Scientist: This site on ester cyclase mixes exposed hydrophobic side chains with charged and polar ones. How does a helical minibinder cover the greasy surface without stranding polar groups away from water?

The target sequence is: MSTSTNEAIYRRLIEEGFNQGNLAVCDEIVAAGALEHQRGGGGDGTEGAKNTIKYLRSVFADFHITIDELVAVGDKVWARQRGGGTNIGSFAGQPPTGKTAFIDVIDIARFENGKMVEHWGVADQLGMMQALGLMRSPAART

The starting binder is: STPEEMNRFLARQSQEAIRTVIAMLKQLAKSPKLSKKDKKEIKKGRKRFKKHLAKGPEDSDEVFKELEKARKLLLKMMKKAAQ

Modelled complex:
Amino acid sequence: MSTSTNEAIYRRLIEEGFNQGNLAVCDEIVAAGALEHQRGGGGDGTEGAKNTIKYLRSVFADFHITIDELVAVGDKVWARQRGGGTNIGSFAGQPPTGKTAFIDVIDIARFENGKMVEHWGVADQLGMMQALGLMRSPAART
Amino acid sequence: STPEEMNRFLARQSQEAIRTVIAMLKQLAKSPKLSKKDKKEIKKGRKRFKKHLAKGPEDSDEVFKELEKARKLLLKMMKKAAQ
Repeated sequence: MSTSTNEAIYRRLIEEGFNQGNLAVCDEIVAAGALEHQRGGGGDGTEGAKNTIKYLRSVFADFHITIDELVAVGDKVWARQRGGGTNIGSFAGQPPTGKTAFIDVIDIARFENGKMVEHWGVADQLGMMQALGLMRSPAART
Repeated sequence: STPEEMNRFLARQSQEAIRTVIAMLKQLAKSPKLSKKDKKEIKKGRKRFKKHLAKGPEDSDEVFKELEKARKLLLKMMKKAAQ
């Protein structure tokens, strides 16, 4: 019961919040005191989640996250995703490139009583910089 | 905005990402779907990545390579836990 419910809640946050820009879903899904372990993002809590969504959607036109794998185990949901879009805003202090790129993201969300209370995430930020032409690819020979 | 400033920025972000992977591996090790062998591999990996961070090196290429290793281990263990 709780495993499939947490998967559905996580998918809703991704689809409605991240993919559609519905910030109000964060009030429903993310605990006000939620602990965010991923540095450089929007910070803790419901407001942190809203800030992350706003930032990503400001950097990428047609911003989208595709969930490639999703597993709920106990109180956690594990996701392997691809995220990105067309770079129309400032990223890493650089002017927009106009290039379209998607990178791997690995997420873990912990749930209590149907709300996300903890989040960890790691994005392939180096890969994004390379795909946008803001950094040289390490193996141009291939 | 210079290439050197960009590399230092990315190196710092990569160090934070390695710290996050260490924490994610700790959570993943709690999964009942992972074998004792897998949990031991996680413990060894976490120790290695912590030791790398403790050195405090400034070589950005070294940090990028270490993050790639950390992401590969995390992805491997996540896929095993999803089986």

Colleague: It begins by laying helices 1 and 3 across the target's strands and neighboring loops and helices. The structures here are models, and every effect on binding is predicted from them rather than measured.

Scientist: What does the binder replacement L67Y, in helix 3, do?

Colleague: It ranks better than the start and becomes the best design so far. Leucine has no steady contact, whereas tyrosine rests against target L126 and hydrogen bonds to the backbone of target A123. Its ring and hydroxyl seem suited to this mixed surface. Binder R71 also gains a salt bridge with target D124.

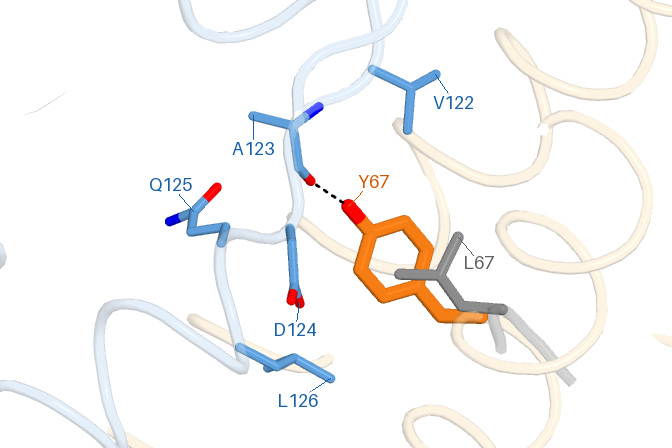
L67Y is shown near target A123, D124 and L126, with the old side chain gray, the new one orange and target residues blue. The close-ups each come from a single predicted structure, whose polar contacts are dashed; the text counts only contacts that most of the models share.

Scientist: With Y67 in place, what about L74A in the same helix?

Colleague: The ranking is essentially unchanged, so leucine stays. It lies against target I106 and V122, while alanine only grazes I106. Binder M78 picks up contact with I106, which may compensate.

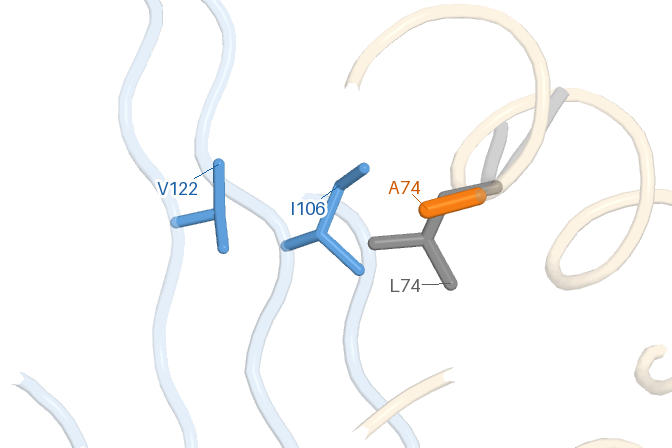
L74A is shown with target I106 and V122.

Scientist: And D61E, also in helix 3?

Colleague: That is predicted to destabilize the complex and is dropped. Aspartate forms a salt bridge with target R141, but glutamate finds no lasting partner. The charge is the same, so the extra length probably misplaces it. Binder Q27 also loses its hydrogen bond to target K76, which complicates the explanation.

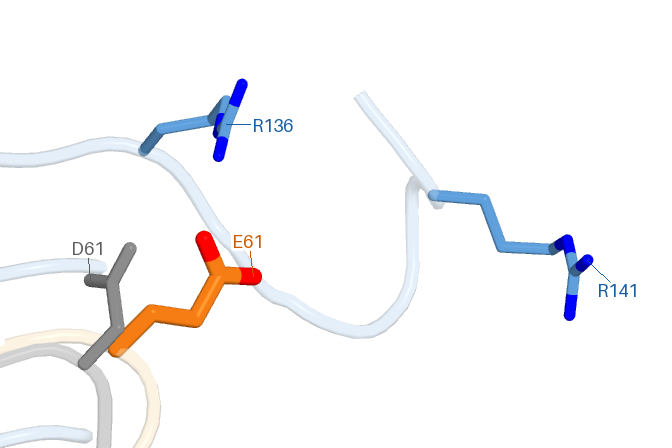
D61E is shown with target R136 and R141.

Scientist: How does T20S fare in helix 1?

Colleague: It ranks lower than the best design so far and is set aside. Threonine sits against target V122. Serine, lacking the methyl group, loses that contact and merely brushes target H37, Q38, R39 and G121. It seems too small to engage either surface.

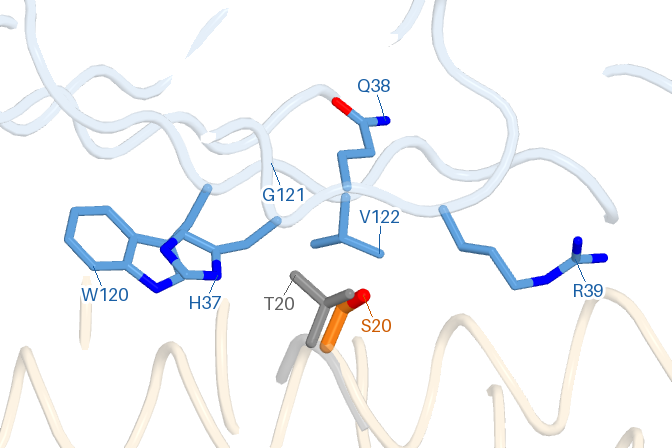
T20S is shown with target H37, Q38, R39, G121 and V122.

Scientist: What happens with L75G in helix 3?

Colleague: It is expected to reduce affinity sharply, so leucine remains. L75 packs against target R80 and I106, while glycine hardly reaches I106. Binder L74 also loses contact with target V122. The cost may combine lost packing with glycine's tendency to loosen a helix.

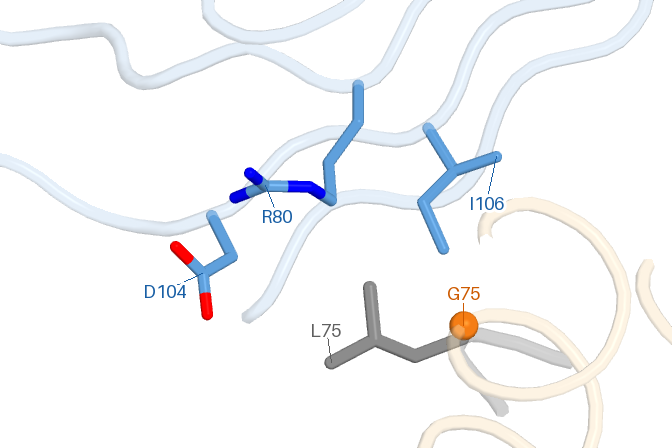
L75G is shown with target R80, D104 and I106.

Scientist: What does the round with T20N give?

Colleague: A better predicted binder, which becomes the best design so far. Asparagine keeps threonine's contact with target V122, adds packing against target Q38 and R39, and hydrogen bonds to the R39 backbone. Taken with serine, this suggests the position benefits from a polar group that reaches the loop while still covering V122. Binder Y67 now hydrogen bonds to target D124 as well.

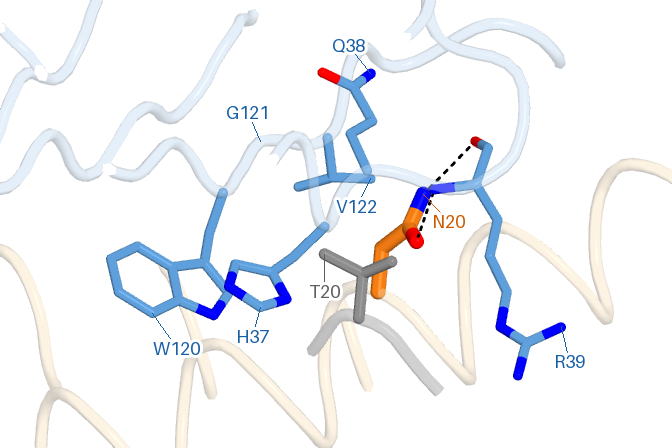
T20N is shown with target Q38, R39 and V122.

Scientist: Carrying Y67 and N20, how about A81L near the end of helix 3?

Colleague: It is predicted to stabilize the complex, and L81 joins the best design so far. Alanine scarcely touches target V71, whereas leucine settles against target V73 and W78. The larger side chain plausibly buries hydrophobic surface that alanine cannot reach.

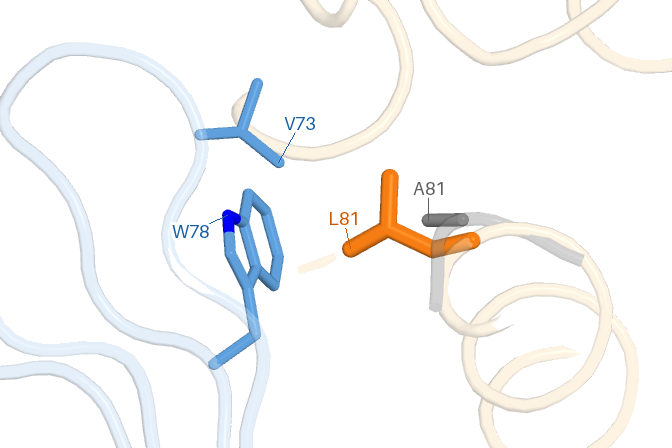
A81L is shown with target V73 and W78.

Scientist: And S1D, at the binder's N terminus?

Colleague: It ranks about level, and serine is retained. Aspartate turns a glancing contact with target Q94 into a hydrogen bond. At a presumably mobile chain end, that bond may be worth little more than the bonds to water it replaces.

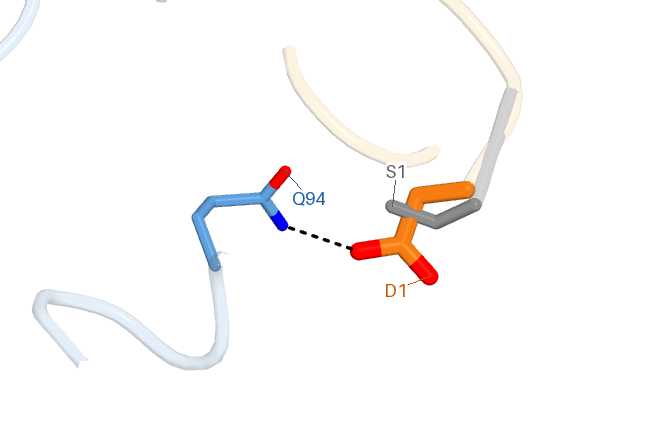
S1D is shown with target Q94.

Scientist: What about L74E in helix 3?

Colleague: It ranks far worse and is discarded. Leucine touches target I106 in this design, and glutamate touches both I106 and V122. The likely trouble is a carboxylate pressed against hydrocarbon, with nothing to repay its lost water. Since alanine is tolerated, charge is a better explanation than the removal of leucine.

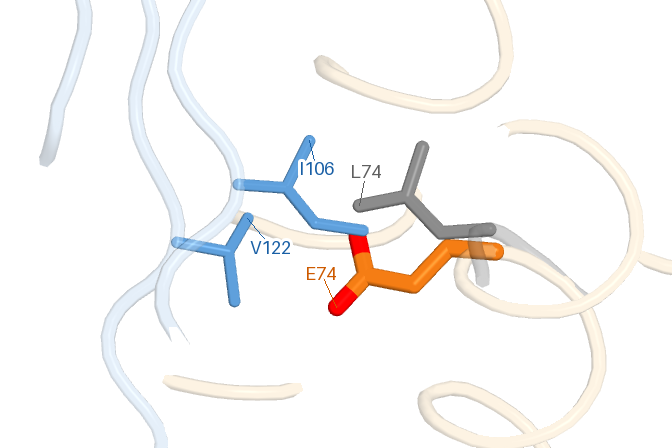
L74E is shown with target I106 and V122.

Scientist: How does R71K compare, one turn earlier?

Colleague: Predicted affinity holds steady, and arginine stays. It forms salt bridges with target D104 and D124, though it also lies near the positive target R141. Lysine keeps just the D124 bridge, and binder E68 loses its pairing with R141. Relief from repulsion may offset those losses.

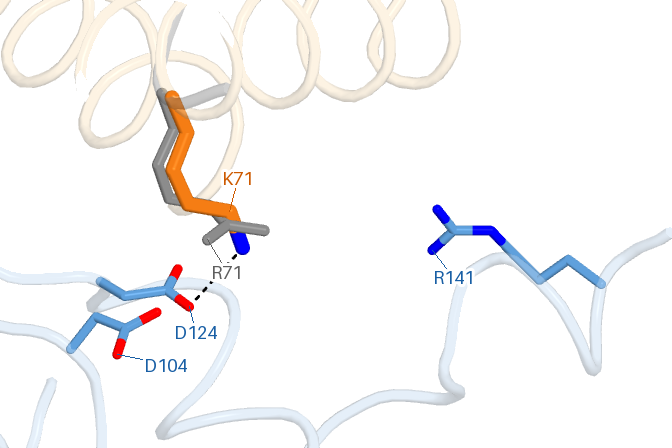
R71K is shown with target D104, D124 and R141.

Scientist: And L74Y?

Colleague: It ranks neither higher nor lower, so it is not adopted. Tyrosine keeps leucine's contact with target I106 and extends to target W78, but binder M6 and V21 lose packing elsewhere. With alanine and glutamate, this suggests the position is lenient about size and sensitive to negative charge.

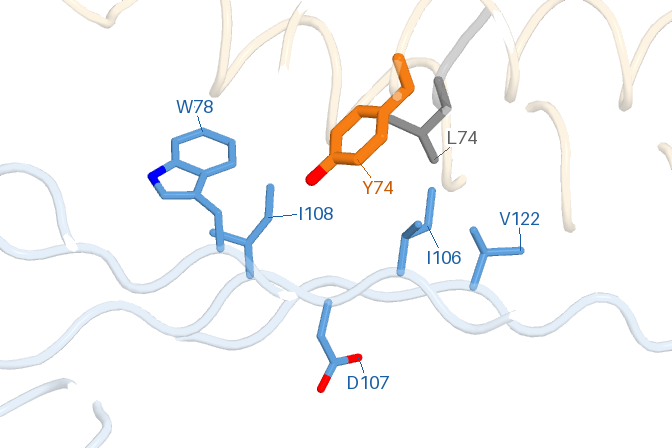
L74Y is shown with target W78, I106 and V122.

Scientist: What comes of F64Y, earlier in helix 3?

Colleague: No real change in rank, and phenylalanine is kept. It lies against target L126 and M135. Tyrosine holds L126, gives up M135 and hydrogen bonds to target D124, while binder Y67 loses its own bond to D124. That looks like an even trade.

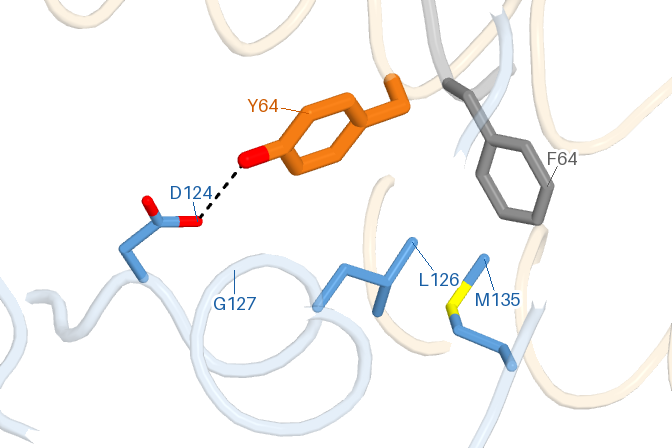
F64Y is shown with target D124, L126 and M135.

Scientist: How does A23L do in helix 1?

Colleague: Its predicted effect on affinity is negligible, so alanine remains. Alanine skims target W120, and leucine only skims W120 and H37. Added bulk apparently earns little without a surface to settle against.

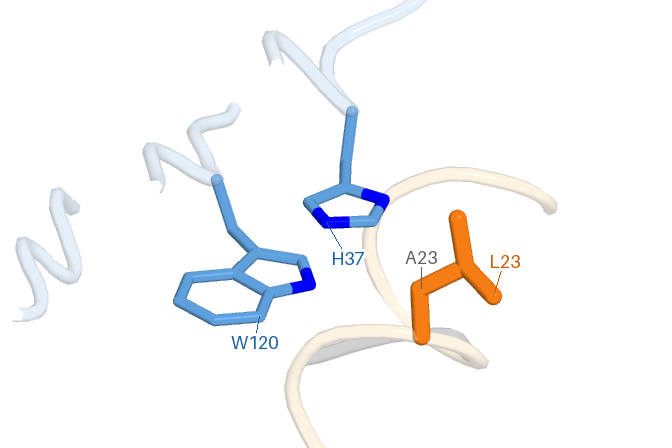
A23L is shown with target H37 and W120.

Scientist: What about E68A in helix 3?

Colleague: The ranking stays much the same, and glutamate is left in place. It forms a salt bridge with target R141 but sits near the negative target D124. Alanine has no steady contact, so attraction and repulsion may vanish together.

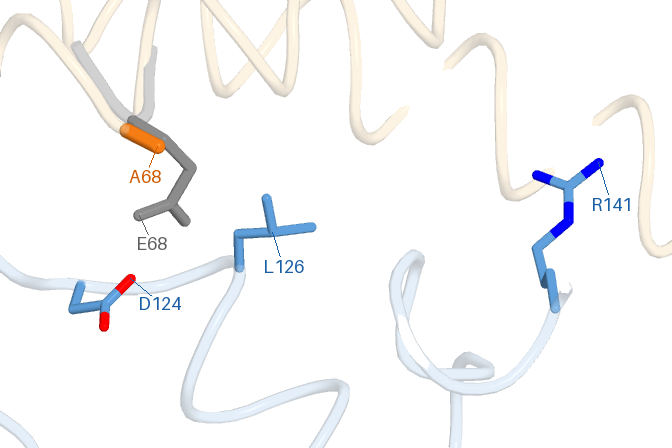
E68A is shown with target D124, L126 and R141.

Scientist: And K33R, in the loop after helix 1?

Colleague: It is a comparable predicted binder, so lysine stays. Both side chains rest on target V73, and the different charged tip finds no new partner.

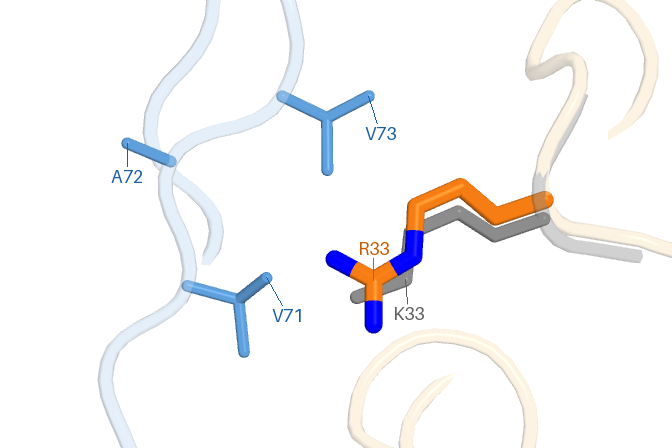
K33R is shown with target V71, A72 and V73.

Scientist: What does R71H do in helix 3?

Colleague: It ranks about the same and is not carried forward. Histidine replaces arginine's salt bridges to target D104 and D124 with a hydrogen bond and packing against D104. It also avoids the like-charge encounter with target R141. As with lysine, a different polar contact seems to suffice.

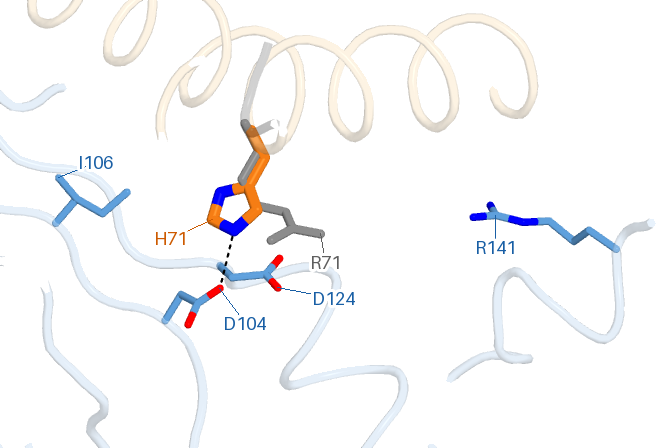
R71H is shown with target D104, D124 and R141.

Scientist: Which design is best overall?

Colleague: The one carrying L67Y, T20N and A81L. It ranks far better than the start, and its interface is predicted with confidence, though whether it really binds is unknown.

Its sequence is: STPEEMNRFLARQSQEAIRNVIAMLKQLAKSPKLSKKDKKEIKKGRKRFKKHLAKGPEDSDEVFKEYEKARKLLLKMMKKLAQ

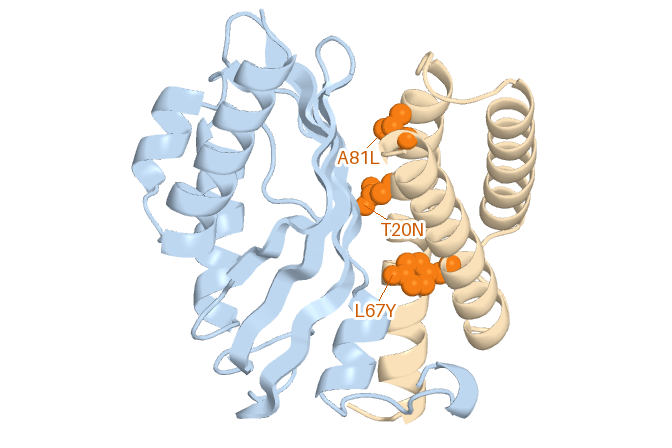
The final complex is shown with the target pale blue, the binder pale orange and side chains that differ from the start as orange spheres.

Scientist: So what does this target want from a binder?

Colleague: The predictions favor hydrophobic cover over the strands, with well-placed hydrogen bonds alongside. Binder L75 and M78 cover target I106, and L81 reaches target V73 and W78. Binder M24 lies across target I106, I108, W120 and V122, while binder L10 and F64 meet target L126 and M135. The roles of M24, M78 and L10 rest on modelled contacts alone, since none is replaced.

Among polar groups, the predictions favor asparagine at binder position 20, reaching the target's R39 backbone, and tyrosine at 67, beside target D124 and L126. Aspartate is preferred to glutamate at binder position 61. Position 71 accepts arginine, lysine or histidine, and 74 accepts small or large uncharged side chains.

They argue against glycine at binder position 75, glutamate at 74 and serine at 20. An extra contact alone is not enough to raise predicted affinity, particularly at a chain end or when it displaces another.